A tyrosine stands out in this site on a DUF2513 domain-containing protein from Bacilli. Set among hydrophobic patches and acidic side chains, it hydrogen-bonds to the backbone of a 78-residue minibinder.

Target sequence: MITIGESFELFLETLKHSNPNVLTLSDELIEYYLLEGFAIEAPAYLSKFTLDRLSNEGIIDKEILGESKRLQSVYFLIDQMKVWDSPSIKKSSEWKEVFSLSDKICELVHKKWTDEEIEYLKTL

Starting binder: MRAVVAGALVFMDMGNPPYFIQKLHRYIPFKRARYERAGLEPYDASRTLAIIEILRRYPAADPGEREELKRQVRALEN

Backbone model:
């Protein structure tokens, strides 16, 4: 079983790869972070299994959990759509919601935990 | 490989390896295409394909074999 620290680290990695600042990168890097990163990471690290683990340990609070569940729902929606290309990523309202939720969740995590606390939690 | 390994372990623990197998089958062509565009050597999918095979065997495995399959998945990370 992966550790709670690994779950938290990979949860944060998922959010980093779907951060709105990814849109400032070249099309090749946008595709790298979203098609090779987020696409495989979101179904695992935003799963009910992962989110419940993090919530039960108090690592994420109710607000972070709620926003993360919303992000997971948007992922399942776009997973069924033909929007996995750089032009669609930049234009789709569903992708805009992914970036907005990811940014919000990161903000909430850093409001709850300092950078030092985050690094400690990844060791658990 | 870290993301693939950890994702496989998550879906083994969730009891839903087939769903992650489906995701990995899409992952390989995305990676292969990027390597091609970048002029890199062809993407070596052998470790990811090995993980797919382990995931296929997991539902029918007894508890002892399941623990060994998880160990094999972790060993494929690096």
């Amino acid at each position: 079983m992966i550790t709670i620290g690994e779950s938290f680290e990979l949860f944060l990695e998922t959010l980093k790869h779907s951060n709105p600042n990814v849109l400032t990168l070249s099309d090749e890097l946008i595709e790298y972070y979203l098609l090779e990163g987020f696409a495989i990471e979101a179904p695992a690290y935003l799963s009910k299994f992962t989110l419940d683990r993090l919530s039960n340990e108090g690592i994420i609070d109710k607000e972070i959990l709620g926003e993360s569940k919303r992000l997971q729902s948007v992922y399942f929606l776009i997973d069924q759509m033909k929007v996995w290309d750089s032009p669609s990523i930049k234009k789709s309202s569903e992708w805009k919601e992914v970036f907005s939720l990811s940014d919000k969740i990161c903000e909430l995590v850093h409001k709850k935990w300092t950078d030092e606390e985050i690094e400690y939690l990844k060791t658990l | 490989m870290r993301a693939v390994v950890a994702g496989a372990l998550v879906f083994m623990d969730m009891g839903n390896p087939p769903y992650f197998i489906q995701k990995l089958h899409r992952y390989i062509p995305f990676k292969r295409a990027r390597y091609e565009r970048a002029g890199l050597e062809p993407y070596d999918a052998s470790r990811t394909l090995a993980i797919i095979e382990i995931l296929r065997r997991y539902p029918a495995a007894d508890p002892g074999e399941r623990e060994e399959l998880k160990r094999q998945v972790r060993a494929l990370e690096n």

All structures and binding changes here are computed, not measured. The binder's first helix lies against that tyrosine, target Tyr45, while its second helix runs past target Ile40 and Glu36. Each trial makes substitutions in the incumbent, the best binder so far, and is compared with it.

Is binding gained or reduced with A38V/R74Q?

Result: Reduced, in the prediction, so the starting design stays. Binder Val38 sits closer against target Glu28 than alanine does. Gln74, however, gives up the arginine's salt bridge to target Glu6, its hydrogen bond to the Met1 backbone and its contact with Ile2. Those losses are a plausible cause, though neither substitution is tested alone.

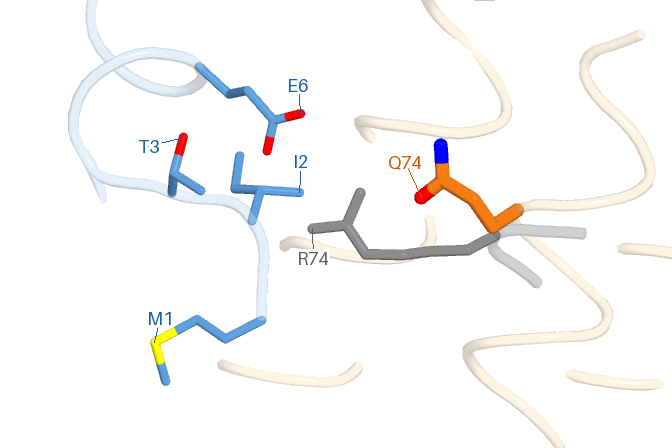
R74Q beside target Met1, Ile2 and Glu6, with the old side chain gray, the new one orange and target residues blue. Throughout, dashed lines are the polar contacts of just the one model drawn; a bond that most other predictions lack is treated as absent in the text.

Does F30V hurt binding?

Result: No, predicted binding is essentially unchanged, and the incumbent stays. Binder Phe30 rests on target Leu35, which the smaller valine only grazes. The first helix gains contacts with target Ile2, Leu10 and Glu41 while binder Tyr27 and Arg74 lose some, so the changes may cancel.

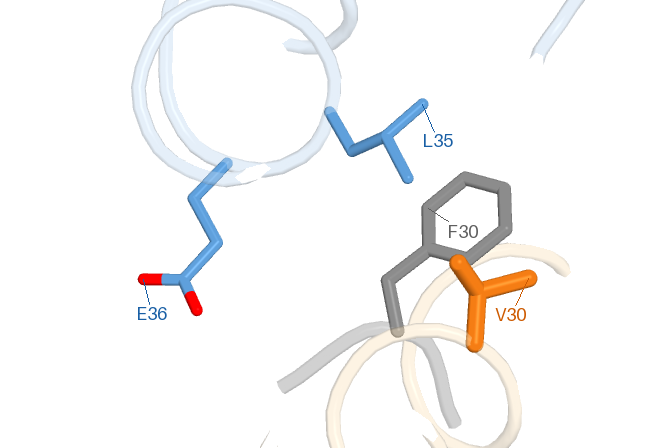
F30V beside target Leu35 and Glu36.

Does R2L/F11T do anything to binding at all?

Result: Yes, it greatly weakens predicted binding and is dropped. In the incumbent, Arg2 forms a salt bridge with target Glu9, and Phe11 covers target Pro43 and Ala44. The variant cannot be placed reliably on the target. Losing the charge, the aromatic surface or both could be responsible.

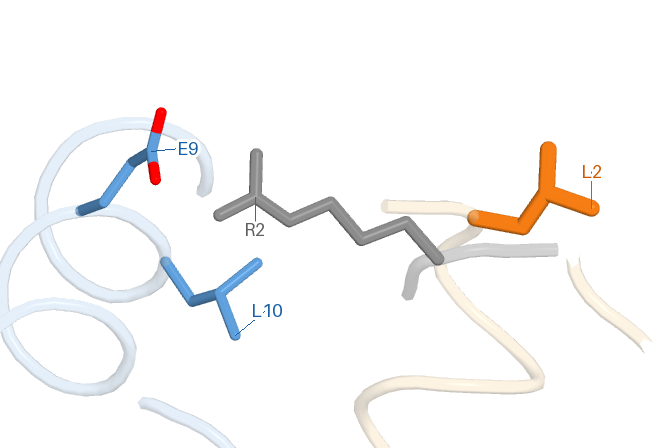
R2L beside target Glu9 and Leu10.

Does V10W weaken or strengthen binding to the target?

Result: It weakens modelled binding severely, so valine stays. Binder Val10 fits against target Ala44, whereas tryptophan yields no dependable bound structure. Its large ring system probably needs more room than this spot offers.

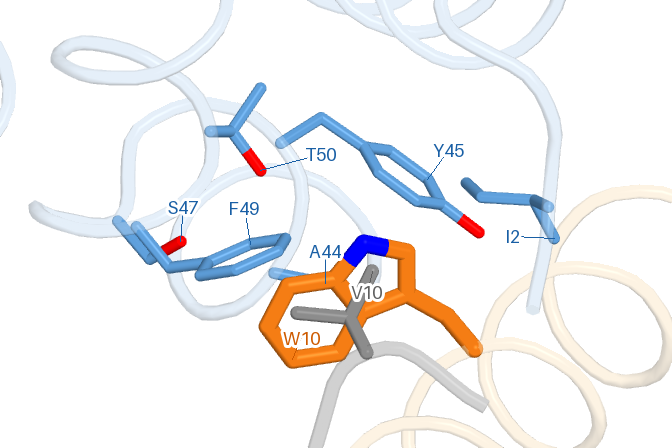
V10W among target Ile2, Ala44, Tyr45 and Phe49.

Is binding gained or reduced with M14L?

Result: Sharply reduced, by the computation, and methionine is kept. Binder Met14 lies against target Ser47 and Phe49, but with leucine the binder's position becomes uncertain. Both side chains are hydrophobic, which suggests that methionine's reach and flexible, unbranched shape matter here.

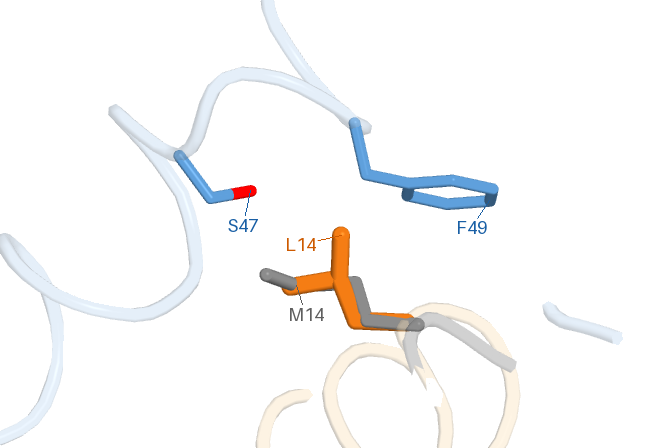
M14L beside target Ser47 and Phe49.

Does Y27H hurt binding?

Result: No, it is predicted to help, and the variant becomes the incumbent. Binder His27 keeps the tyrosine's contacts with target Glu36 and Ile40 and adds a hydrogen bond to the Glu36 backbone. The smaller ring may place a donor better, apparently outweighing the lost contact between binder Arg74 and target Ile2.

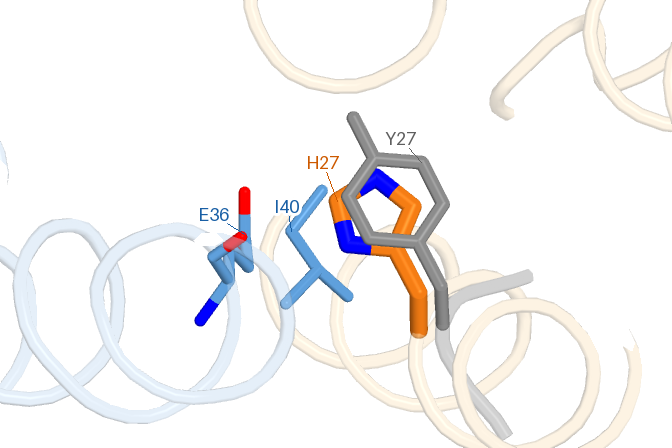
Y27H beside target Glu36 and Ile40.

With His27 now in the binder, does F30V do anything to binding?

Result: Yes, it weakens computed binding and is not kept. Valine still meets target Leu35, and the first helix gains contacts with target Ile40, Glu41 and Tyr45, but binder His27 loses its hydrogen bond. The same substitution is neutral in the starting design, so its cost seems to depend on its neighbors.

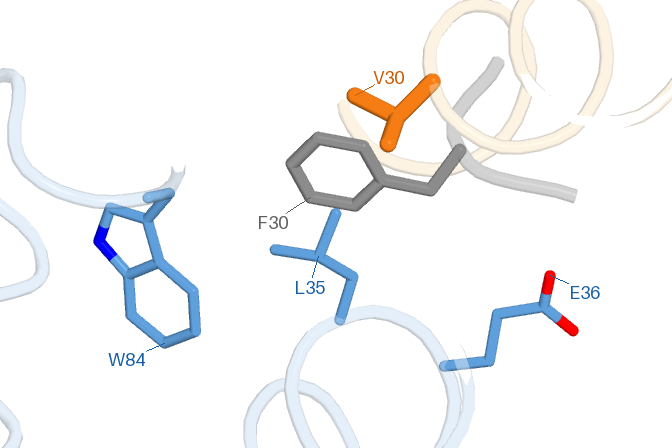
F30V beside target Leu35, Glu36 and Trp84.

Does K23R/A38V weaken or strengthen binding?

Result: It weakens predicted binding greatly, and the incumbent stands. Binder Arg23 preserves the lysine's salt bridge to target Asp79, and Val38 makes fuller contact with target Glu28. The hydrogen bond from binder His27 disappears, but the contacts hardly explain so large a drop, and neither substitution can be singled out.

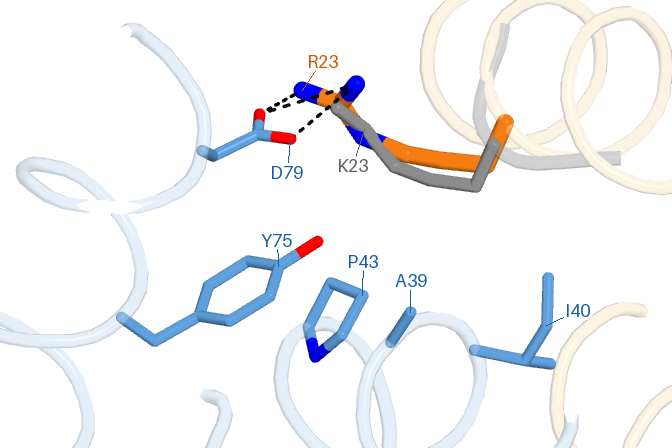
K23R near target Ile40, Tyr75 and Asp79.

Is binding gained or reduced with Y19N/K31H?

Result: Much reduced in the model, so both are discarded. The incumbent's Tyr19 hydrogen-bonds to target Asp79, while the shorter asparagine finds no lasting partner. Binder His31 touches target Leu35 and Glu36 but lacks the lysine's salt bridge to Glu36, as expected of a mostly uncharged ring. Binder His27 and Arg34 also lose contacts, and together these losses probably outweigh gains along the first helix.

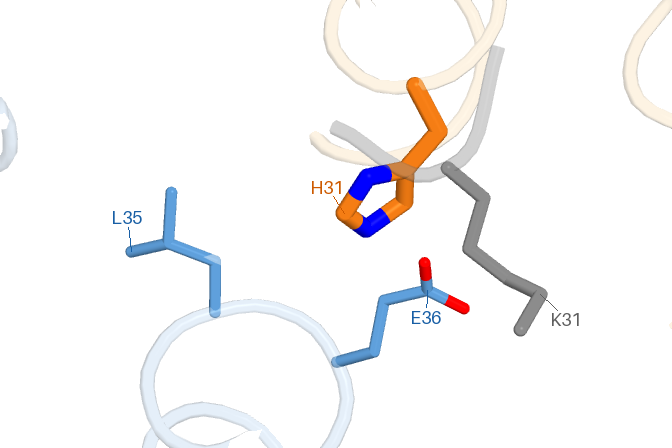
K31H beside target Leu35 and Glu36.

Does V4I/Y19F hurt binding?

Result: No, predicted binding improves, and both substitutions join the incumbent. Binder Ile4 settles against target Ile40, which valine scarcely reaches. Phe19 trades the hydrogen bond to target Asp79 for contact with target Pro43 and Phe76. Better hydrophobic packing at either position may explain the gain, which comes even though binder Arg74 loses its salt bridge to target Glu6.

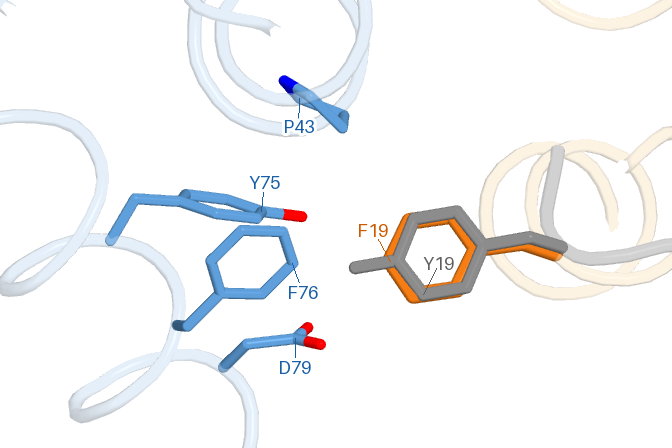
Y19F among target Pro43, Tyr75, Phe76 and Asp79.

Does A6L do anything to binding at all?

Result: Yes, it strengthens modelled binding and is carried forward. Binder Ala6 touches only target Tyr45, whereas leucine also reaches target Ile2, Glu6 and Leu10. It appears to fill a largely hydrophobic space that alanine leaves open. The salt bridge from binder Arg74 returns, while binder Arg26 loses contact with target Trp84.

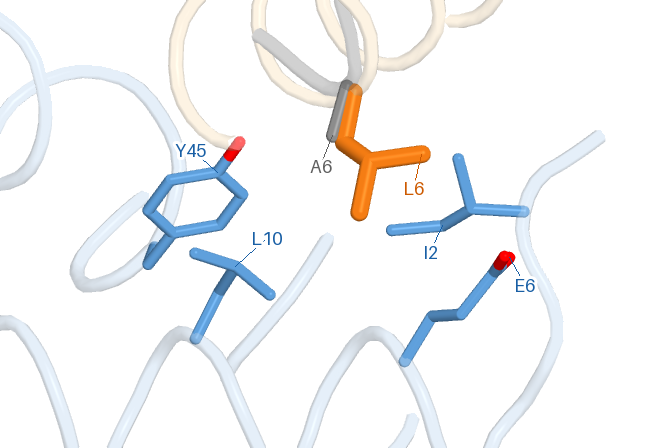
A6L among target Ile2, Glu6, Leu10 and Tyr45.

Does F11M/L24Y weaken or strengthen binding to the target?

Result: It weakens computed binding by a wide margin and is set aside. Binder Met11 still meets target Pro43 and Ala44, and Tyr24 reaches target Ile40, where leucine has no stable contact. The hydrogen bond from binder His27 moves from the backbone of target Glu36 to that of Leu35, and binder Lys23 gains one to target Tyr75. A nudged second helix or the missing flat ring at position 11 could be the cause.

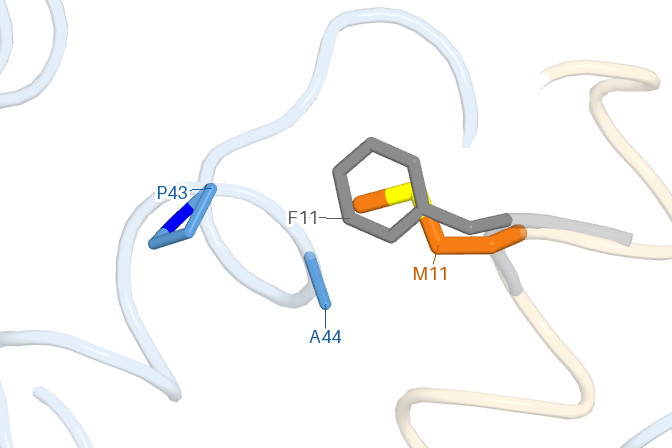
F11M beside target Pro43 and Ala44.

Is binding gained or reduced with L6M/F30M?

Result: Heavily reduced, as predicted for the pair, and the incumbent holds. Binder Met6 touches the same target residues as leucine, and Met30 stays on target Leu35. Nearby contacts rearrange: despite some gains, binder Val10 leaves target Ile2, Arg34 stops leaning on target Glu28, and His27 loses its hydrogen bond. Keeping the same partners may not preserve the fit, though which methionine matters is unresolved.

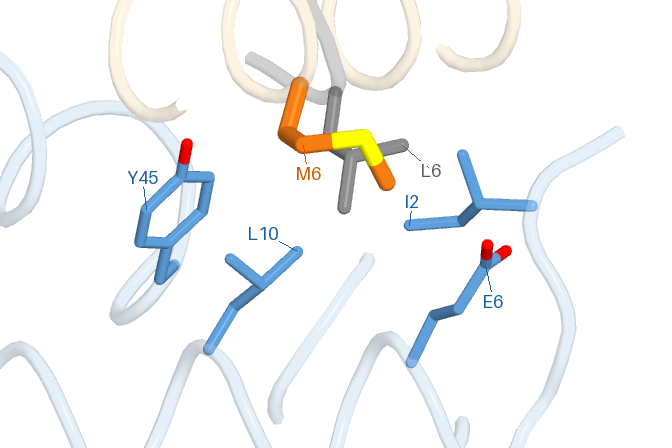
L6M among target Ile2, Glu6, Leu10 and Tyr45.

Does A3E hurt binding?

Result: No, expected binding is about the same, and alanine stays. Binder Glu3 keeps the backbone hydrogen bond to target Tyr45 and adds contact with target Leu10 and Glu41. It also brings negative charge near target Glu13 and Glu41, so repulsion may offset the extra packing.

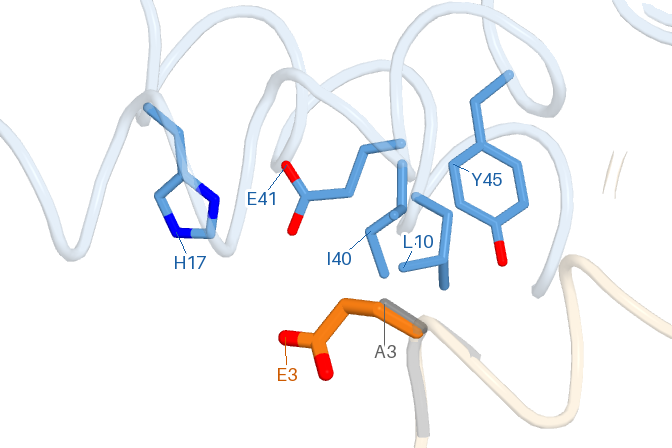
A3E near target Leu10, Glu41 and Tyr45.

Does L24V do anything to binding at all?

Result: Yes, it weakens predicted binding, so leucine remains. Binder Leu24 has no persistent contact with the target, while valine touches target Ile40. That added contact does not explain the loss. Leucine may instead support the binder's own fold or the placement of its second helix.

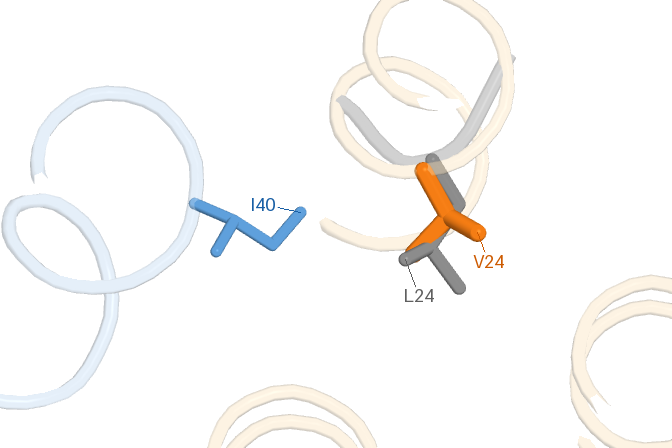
L24V beside target Ile40.

Does R34E weaken or strengthen binding?

Result: It weakens modelled binding drastically and is rejected. Binder Arg34 lies along target Tyr32 and forms salt bridges with target Glu28 and Glu36. Glutamate keeps the tyrosine contact but loses the bridges and faces a like charge on Glu36. Binder Arg37 also loses its bridge to target Glu31, and His27 its hydrogen bond. Charge reversal against this acidic patch is the likely cause.

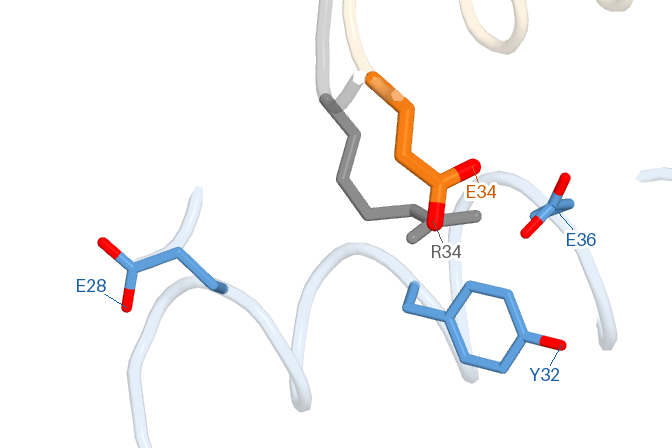
R34E beside target Glu28, Tyr32 and Glu36.

Is binding gained or reduced with E36A?

Result: Neither; the prediction is essentially unchanged, and the incumbent stays. This is the binder's own Glu36, distinct from the target residue of the same number. Neither glutamate nor alanine consistently touches the target here, which probably explains the tolerance.

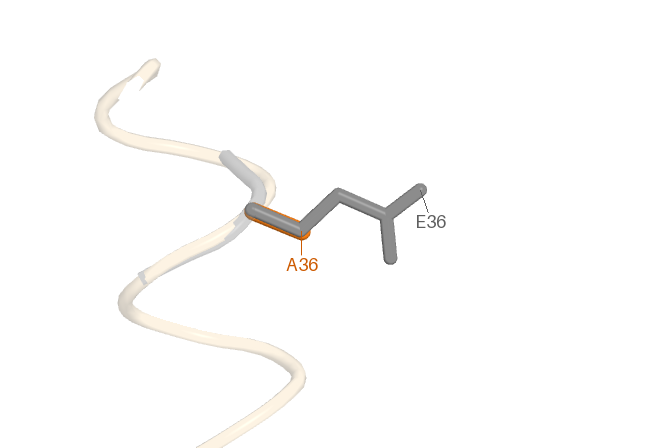
E36A on the binder, with no target residue near enough to draw.

Does F30N/R37K hurt binding?

Result: No, computed binding stays about level, and the pair is not adopted. Binder Asn30 only brushes target Leu35 and Glu36, and Lys37 lacks the arginine's salt bridge to target Glu31. Binder His27 loses its hydrogen bond while Lys23 gains one to target Tyr75. The lost interactions appear dispensable or compensated in this combination.

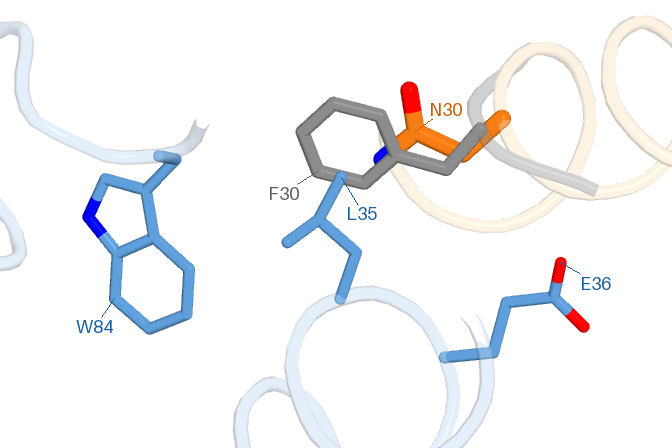
F30N beside target Leu35, Glu36 and Trp84.

Does V10I/H27Y do anything to binding at all?

Result: Not really; it is predicted to be neutral, and the incumbent remains. Binder Ile10 keeps the valine's contacts with target Ile2, Ala44 and Phe49 and adds Tyr45. Binder Tyr27 stays against target Glu36 and Ile40 without the histidine's hydrogen bond, and Arg26 regains target Trp84. Added packing may balance the lost bond, but the separate effects are unknown.

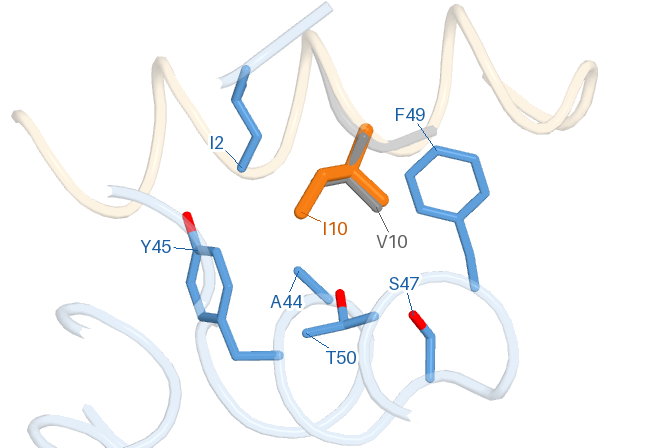
V10I among target Ile2, Ala44, Tyr45 and Phe49.

The best design overall carries V4I/A6L/Y19F/Y27H. It is predicted to bind far better than the starting design, and its interface is modelled with confidence.

Final binder: MRAIVLGALVFMDMGNPPFFIQKLHRHIPFKRARYERAGLEPYDASRTLAIIEILRRYPAADPGEREELKRQVRALEN

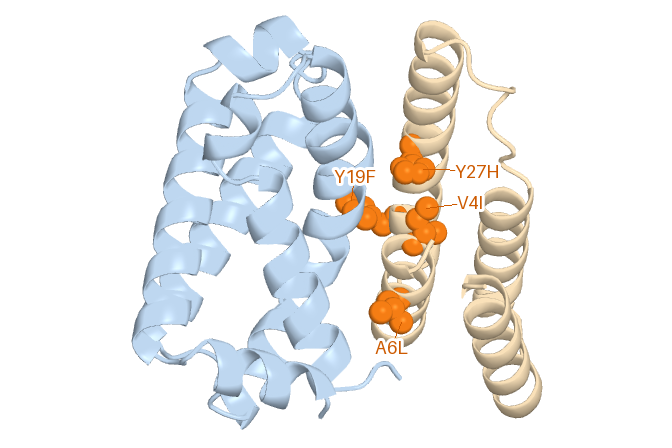
The whole final complex, with the target pale blue, the binder pale orange and the side chains that differ from the start as orange spheres.

What does this target want from a binder?

On the binder's first helix, the predictions favor closely fitted hydrophobic side chains. Leu6 spans target Ile2, Leu10 and Tyr45, Val10 meets target Ala44, and Met14 reaches target Ser47 and Phe49, while the backbone at binder Ala3 and Gly7 hydrogen-bonds to target Tyr45. Isoleucine at position 10 is tolerated alongside H27Y. Binder Phe11 looks worth keeping against target Pro43 and Ala44, although it is only replaced in paired trials.

On the second helix, they favor His27 within reach of the target's Glu36 backbone, and Phe19 against target Pro43 and Phe76, the latter tested only together with Ile4. Positive charge suits the acidic surface here, most clearly binder Arg34 by target Glu28 and Glu36, and less certainly binder Lys31. Binder position 36 accepts alanine, while tolerance at position 30 depends on the surrounding sequence.

The predictions argue against tryptophan at binder position 10, leucine at 14, valine at 24 and negative charge at 34. They also caution against judging a substitution by its own contacts, since several variants keep or add target partners and still fare worse.